Changing a nanobody against Immunity protein 35

The target is Immunity protein 35, or possibly one domain of it: MVTIQEARSLLEQYFVSHPPAISGELYIAPEWYEDASDFLPVWGAREFLVDGREAFARWDNRVIFIDKQTGEVHEGMRNLHVKKVNAMSQVAAPVN

The starting nanobody, numbered sequentially along its chain rather than by an antibody scheme: EVQLVESGGGLVQAGGSLRLSCVASGINSRIIVMAWYRQPPGNERDWVATIGLIGSSYADSVKGRFTVSRDNAKNTLYLQMNSLEPEDTATYYCWDGFFHIWGQGTLVTVSS

Structure prediction before any mutation:
Amino acid sequence: MVTIQEARSLLEQYFVSHPPAISGELYIAPEWYEDASDFLPVWGAREFLVDGREAFARWDNRVIFIDKQTGEVHEGMRNLHVKKVNAMSQVAAPVN
Amino acid sequence: EVQLVESGGGLVQAGGSLRLSCVASGINSRIIVMAWYRQPPGNERDWVATIGLIGSSYADSVKGRFTVSRDNAKNTLYLQMNSLEPEDTATYYCWDGFFHIWGQGTLVTVSS
């Protein structure tokens, strides 16, 4: 099983090769969501997620899933995965 | 399932105050980024205020009169509205910026 720390590294590598189309500075939060199969990272513009600046909100439906067994990073559409996403539980990366 | 429920709306005289609440329920999750929007009668939904992990921002029309805040232990978003004007009359909606979920709205009517 892929750990959340390993998943974060995989996501960072994914964004290097697939730069996100966002306004602002990319921010990947330390707390994510998960279910039995996947992690659901919390990511977006720092100006939105941290500073609360509405102009930097993402209005697209993109979500990213990271497979816990394989580490595969897969993009999806939130509106096609509503039940899955709404049933996920919060997970936090441990500090050290 | 995540649900957002607004409350605290009502009729208030110009110059008065109201405090709106938005309770997020469903999954065990922390509120990450949330916002208030409002829809005046017969008009489009307008942004009011947004709160992130640390900071917040406001529409120019409400700066200095409205304050957004939250209580993470209660999964609750608040909007304190002071010095209300008739132009603030609207249905107020909370919005979760990560799940892209809207509440059902709470009506605020400000009489002159």

All structures and binding outcomes here come from computational prediction, and none has been measured.

Design 1 makes the change G52→Y in the binder's CDR2, where the glycine lies in faint contact with target F48, L49, V50 and G52. With G52→Y, predicted binding comes out far weaker than for the running best, here the starting nanobody. The model cannot place the variant on the target with confidence, so there are no new contacts to read. A likely reason is that the backbone runs too close to the target here to leave room for a ring. The glycine stays.

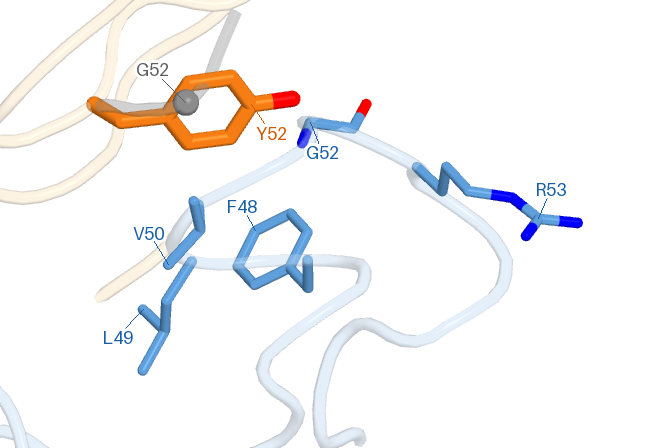
G52→Y beside target F48, L49, V50, G52 and R53, with the old side chain gray, the new one orange and the target's residues blue. Throughout, dashed lines are the polar contacts of just the one model drawn; the text follows the consensus of the predictions, so the two can differ.

Design 2 is F98→I in CDR3. The phenylalanine rests against target Y33, L40 and V42, and its backbone hydrogen-bonds to target R78. In the F98→I variant, predicted recognition of the target is better. The isoleucine keeps Y33, V42 and the backbone bond but no longer reaches L40. Binder I32 gains contact with target E31, while binder R30 loses its salt bridge to E31 and binder H100 loses its hold on target R58 and W59. The contacts alone do not explain the gain, though a compact, branched side chain may fit this hydrophobic patch more easily than a ring. F98→I is carried forward.

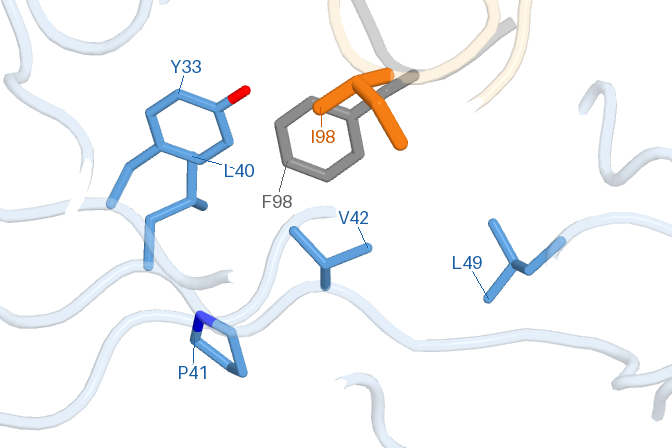
F98→I with target Y33, L40, P41, V42 and L49.

Design 3 combines N28→W in CDR1 with G97→L in CDR3. In the running best, N28 only brushes target Q90, and G97 only brushes target F48. The predicted binding call is greatly weakened relative to the running best. The tryptophan finds little to hold, grazing target Y33 and Q90. The leucine settles against F48, but binder W95 loses its own contact there. New contacts from binder S29 to target Q90 and binder R30 to target E31 do not compensate. Added bulk may disturb either loop, and the two changes cannot be judged separately. Neither is kept.

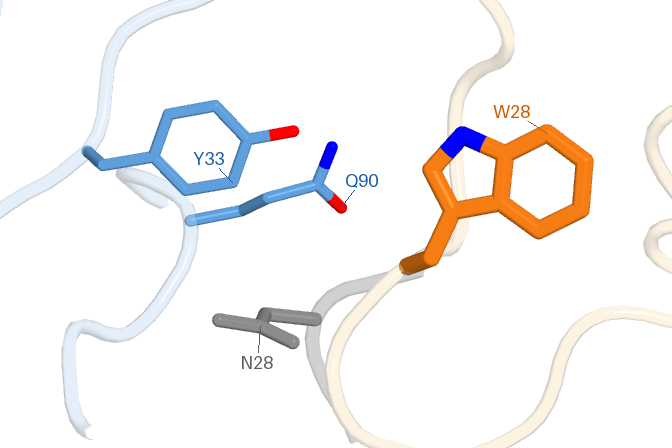
N28→W near target Y33 and Q90, with the old binder laid onto the new pose.

Design 4 is S56→H in CDR2, where the serine forms a backbone-to-backbone hydrogen bond with target D51. With S56→H, modelled binding comes out about equal to the running best. The histidine makes the same bond and adds nothing. Since the contact runs through the main chain, the side chain probably has little say in it. S56 remains.

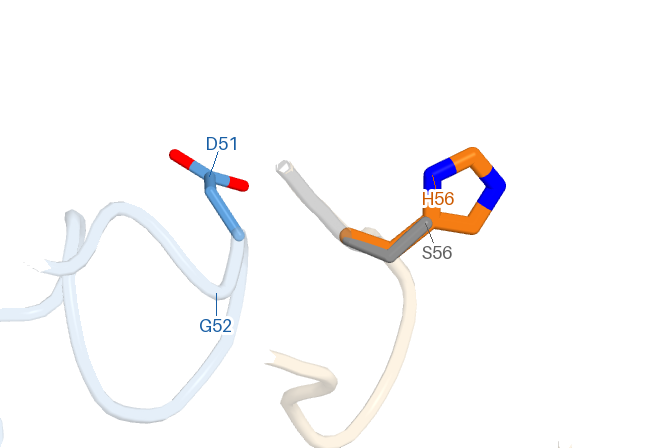
S56→H next to target D51 and G52.

Design 5 is F99→L in CDR3, replacing a ring that lies against target Y33 and V85. In the F99→L variant, predicted recognition of the target is intact. The shorter leucine still meets Y33 but falls short of V85. This suggests that neither an aromatic ring nor the V85 contact is essential here. The change is not adopted.

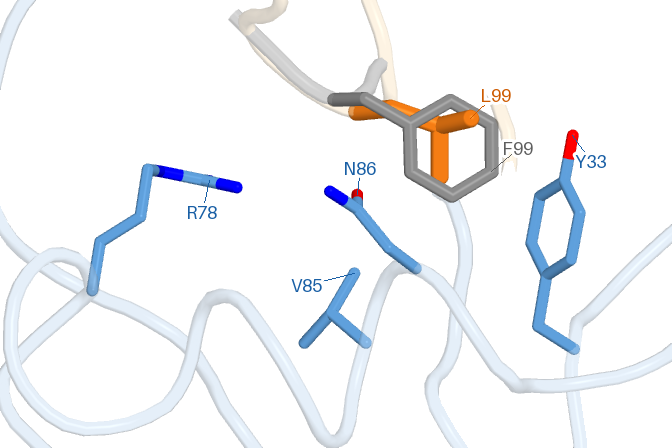
F99→L with target Y33, R78, V85 and N86.

Design 6 is F99→R, replacing the same phenylalanine and its contacts with target Y33 and V85. The computed binding call is improved relative to the running best. The arginine lies against both residues, as the ring did. Elsewhere, the salt bridge from binder R30 to target E31 returns, and binder H100 again hydrogen-bonds to the backbone of target R58 and touches W59. Arginine's long carbon chain can supply nonpolar contact while its charged tip stays in water, which may suit this site better than the wholly hydrophobic phenylalanine or leucine. R99 shows no salt bridge of its own. F99→R joins F98→I in the running best.

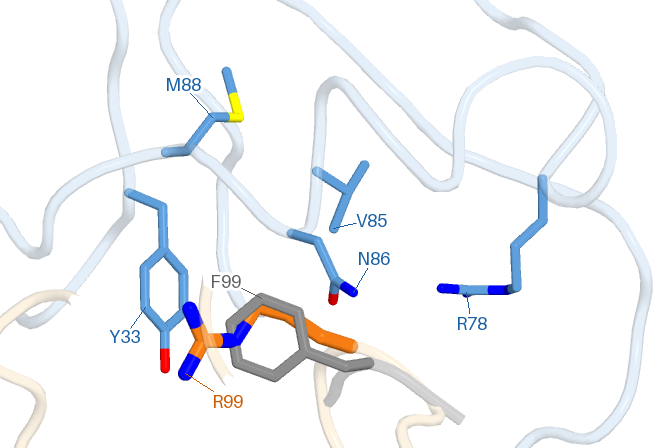
F99→R with target Y33, R78, V85, N86 and M88.

Design 7 makes two changes in CDR1, R30→G/I32→L. R30 has the salt bridge to target E31 and a backbone hydrogen bond to target Q90, while I32 touches target V42. With R30→G/I32→L, predicted binding comes out stronger than for the running best. The glycine backbone now hydrogen-bonds to target Y33, and the leucine sits against target E31 and Y33. Binder N28 gains contact with target S89, and binder V33 with target L49. Binder L53 trades side-chain contact with target V50 for E31, and H100 loses its bond to target R58. Glycine's flexibility and leucine's different branching plausibly let the loop settle more closely, though the credit cannot be divided. The salt bridge appears dispensable. Both changes are carried forward.

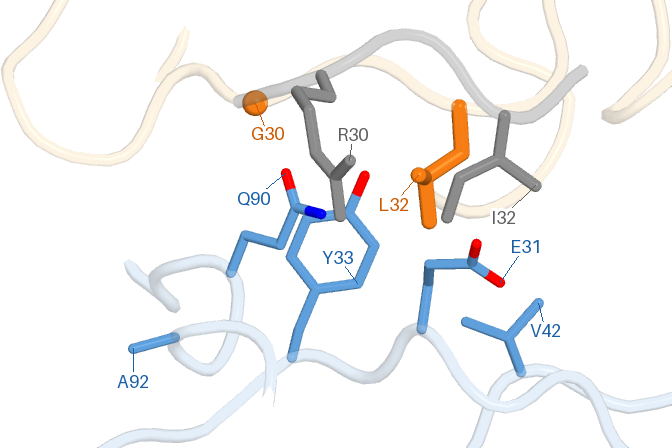
R30→G/I32→L with target E31, Y33, V42, Q90 and A92.

Design 8 is S56→T, at the CDR2 serine whose backbone bonds to that of target D51. In the S56→T variant, modelled recognition of the target is intact. The threonine keeps only a light touch on D51, without the hydrogen bond. Together with the histidine result, this suggests a forgiving position, perhaps because neighbouring backbone bonds to target L49 and V50 hold the loop. The serine is retained.

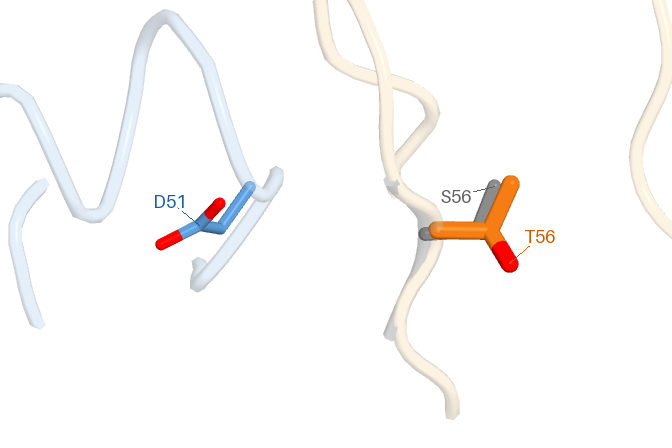
S56→T beside target D51.

Design 9 pairs N28→T in CDR1 with L53→N in CDR2. By now N28 hydrogen-bonds to the backbone of target A87 and nestles against A87, M88 and S89. L53 touches target E31 and L49 and makes backbone-to-backbone bonds with L49 and V50. The predicted binding call is greatly weakened relative to the running best. T28 merely grazes target Q90, and N53 keeps the backbone bonds but loses the side-chain contacts. Binder G30 and L32 also let go of target Y33. Threonine may be unable to reproduce the asparagine's bond, and a polar amide is a poor substitute for leucine beside L49. Either could account for the loss, and both changes are dropped.

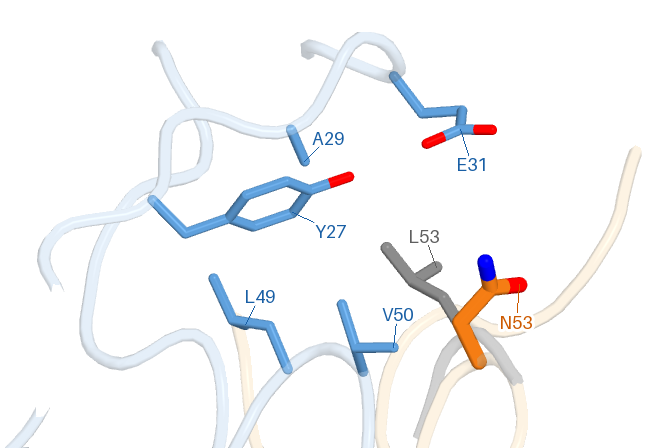
L53→N with target Y27, A29, E31, L49 and V50.

Design 10 is S57→L/G97→K. S57, in CDR2, hydrogen-bonds to the backbone of target G52, and G97, in CDR3, lightly touches target F48. With S57→L/G97→K, predicted binding comes out far weaker than for the running best. No reliable arrangement of the complex emerges. Leucine lacks the serine's hydroxyl, and lysine would bring a long, charged chain up to an aromatic surface. Both explanations are plausible, and this design does not separate them. The running best stands.

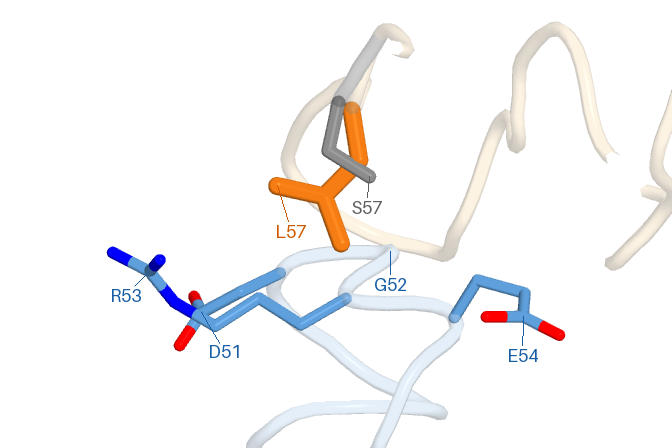
S57→L near target D51, G52, R53 and E54, with the variant laid onto the earlier design's pose.

Design 11 is L32→Y in CDR1, where the leucine sits against target E31 and Y33. In the L32→Y variant, predicted recognition of the target is far poorer. The tyrosine keeps both contacts, reaches target V42 and hydrogen-bonds to the backbone of E31. However, binder L53 loses its side-chain contacts with target E31 and L49, and framework W102 loses target W59. The larger ring seems to make its own contacts at the expense of the fit elsewhere. L32 stays.

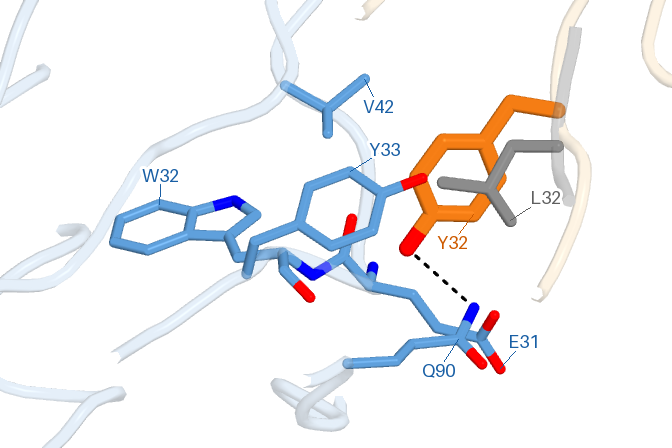
L32→Y with target E31, W32, Y33, V42 and Q90.

Design 12 makes two changes in CDR3, G97→N/H100→F. G97 skims target F48, while H100 lies against target R78 and hydrogen-bonds to it. The modelled binding call is weakened relative to the running best. The phenylalanine still lies against R78 but cannot form the side-chain bond. The asparagine meets F48, while binder W95 loses F48 and binder L53 loses target E31. Binder T50 and S57 gain hydrogen bonds to target E54 without making up the difference. The missing bond to R78 is a reasonable suspect, but crowding at position 97 may also contribute. Neither change is kept.

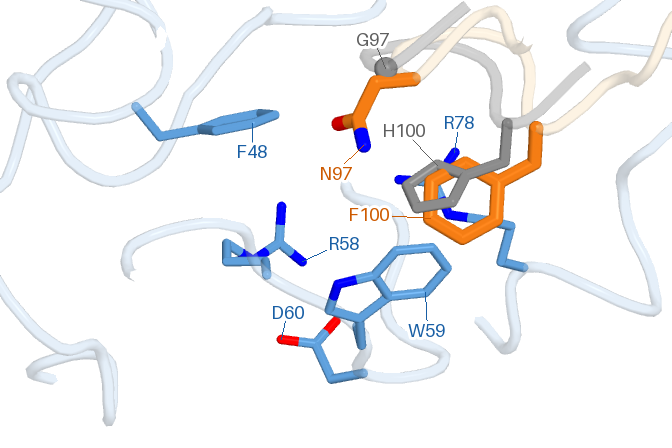
G97→N/H100→F with target F48, R58, W59, D60 and R78.

Design 13 is G30→S/D96→L. G30, in CDR1, hydrogen-bonds to target Y33 through its backbone, and D96, in CDR3, has no lasting contact with the target. With G30→S/D96→L, computed binding comes out far weaker than for the running best. The serine only grazes target E31 and Q90, and the leucine stays clear of the target. The bond to Y33 is gone, binder L32 loses target E31 and Y33, and binder N28 loses target S89. New bonds from binder R99 to the backbone of target V85 and N86 do not offset this. CDR1 may need glycine to adopt its close-fitting shape, although D96 could also matter by supporting CDR3 from within. Both changes are discarded.

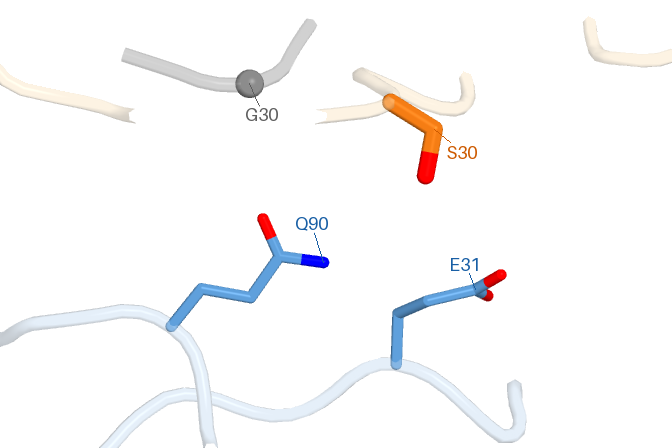
G30→S near target E31 and Q90, with the old binder laid onto the new pose.

Design 14 is I98→L in CDR3, where the isoleucine rests against target Y33 and V42. In the I98→L variant, predicted recognition of the target is poorer. The leucine touches the same residues, and binder H100 regains its bond to the backbone of target R58, so the contacts do not explain the decline. Isoleucine has now outperformed both phenylalanine and leucine, which hints that branching close to the backbone suits the patch or steadies the loop. I98 is retained.

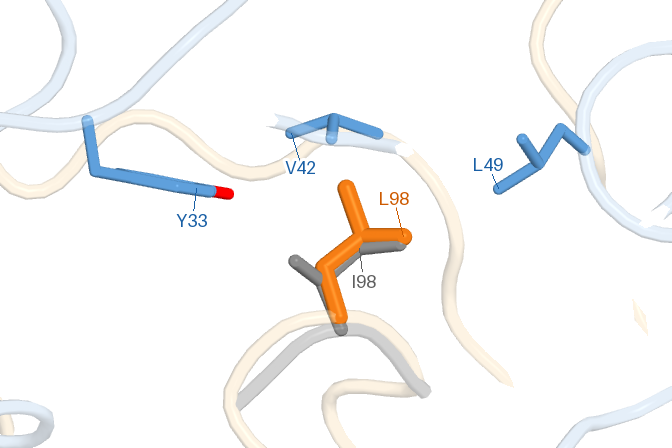
I98→L with target Y33, V42 and L49.

Design 15 is G97→S, at the CDR3 glycine that skims target F48. The predicted binding call is essentially unchanged relative to the running best. The serine and binder T50 both meet F48, while binder W95 loses it. Binder S57 gains a bond to the backbone of target D51 as S56 loses one. A small side chain seems to fit here with some reshuffling. W95 also lost F48 in the poorer designs with L97 and N97, so that loss alone probably does not explain them. The glycine stays.

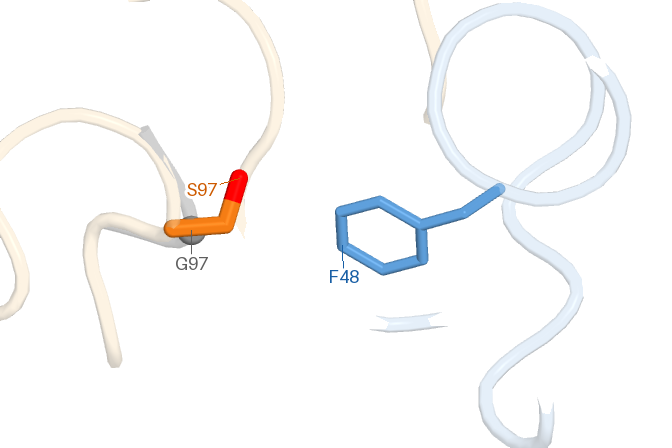
G97→S beside target F48.

Design 16 is L32→A, shortening the CDR1 side chain that sits against target E31 and Y33. With L32→A, predicted binding comes out far weaker than for the running best. The alanine makes no persistent contact, and binder L53 again loses its side-chain contacts with target E31 and L49. Since both tyrosine and alanine unsettle L53, position 32 probably needs a medium-sized side chain that fills the space and supports CDR2. The leucine is kept.

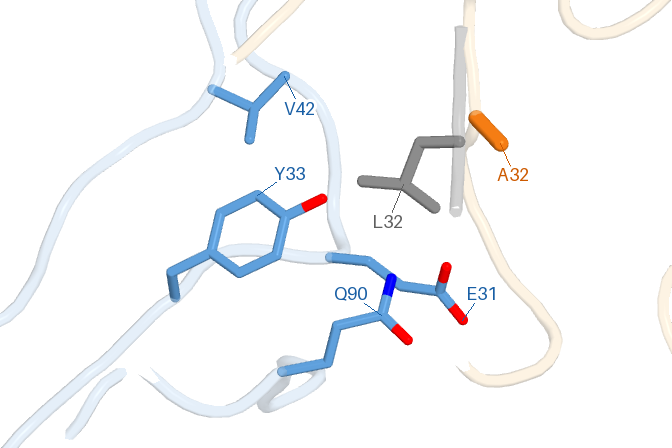
L32→A with target E31, Y33, V42 and Q90.

Design 17 is I54→V in CDR2. The isoleucine touches target V50 and shares a backbone-to-backbone hydrogen bond with it. In the I54→V variant, modelled recognition of the target is intact. The valine preserves both interactions, so the extra carbon of isoleucine appears to contribute little. The change is not adopted.

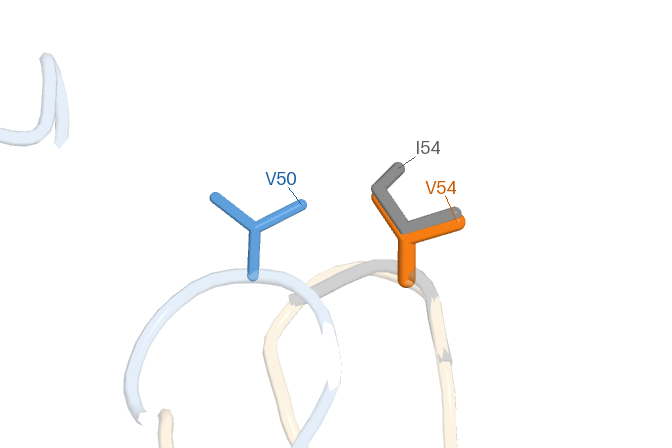
I54→V beside target V50.

The overall best is design 7, which carries R30→G/I32→L/F98→I/F99→R. Its interface is modelled with confidence, and it is predicted to bind far better than the starting nanobody.

Its sequence is: EVQLVESGGGLVQAGGSLRLSCVASGINSGILVMAWYRQPPGNERDWVATIGLIGSSYADSVKGRFTVSRDNAKNTLYLQMNSLEPEDTATYYCWDGIRHIWGQGTLVTVSS

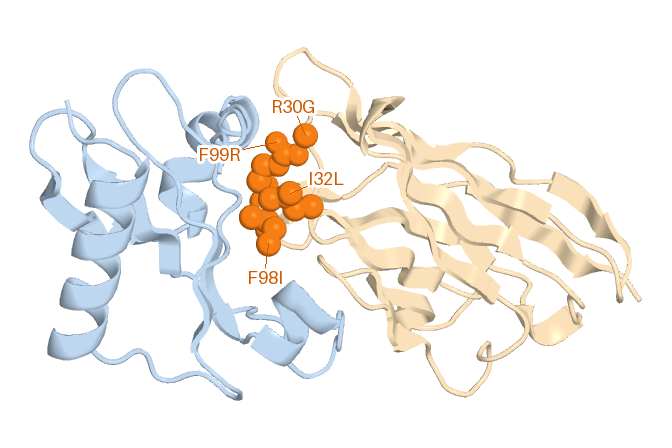
The whole final complex, with the target pale blue, the binder pale orange and the side chains that differ from the start as orange spheres.

For this target, the predictions favor a close fit around its Y33, approached from both CDR1 and CDR3. In the binder, that means a medium aliphatic side chain at 32, with leucine far ahead of alanine or tyrosine, and isoleucine at 98 against target Y33 and V42. At 99, arginine does better than phenylalanine or leucine beside target Y33 and V85. Glycine at 30, with its backbone bond to Y33, and asparagine at 28, against target A87 to S89, also appear favored, though both were only tested alongside other changes.

Binder CDR2 follows target L49 to G52 largely through backbone hydrogen bonds. The predictions favor keeping glycine at binder position 52, while 54 accepts valine and 56 accepts histidine or threonine. Paired changes suggest, less firmly, keeping a hydrophobic residue at 53, serine at 57 and a hydrogen-bonding histidine at 100 facing target R78. Binder Y37, W95 and W102 gather around target W59, with V33 and W95 against target F48, but none of these was varied.

The predictions argue against a bulky ring at binder position 52 and against either overfilling or emptying position 32, and anything larger than serine at 97 is suspect. They give no reason to preserve the salt bridge to target E31 at the cost of CDR1's fit, or to prefer a larger side chain simply because it touches more of the target.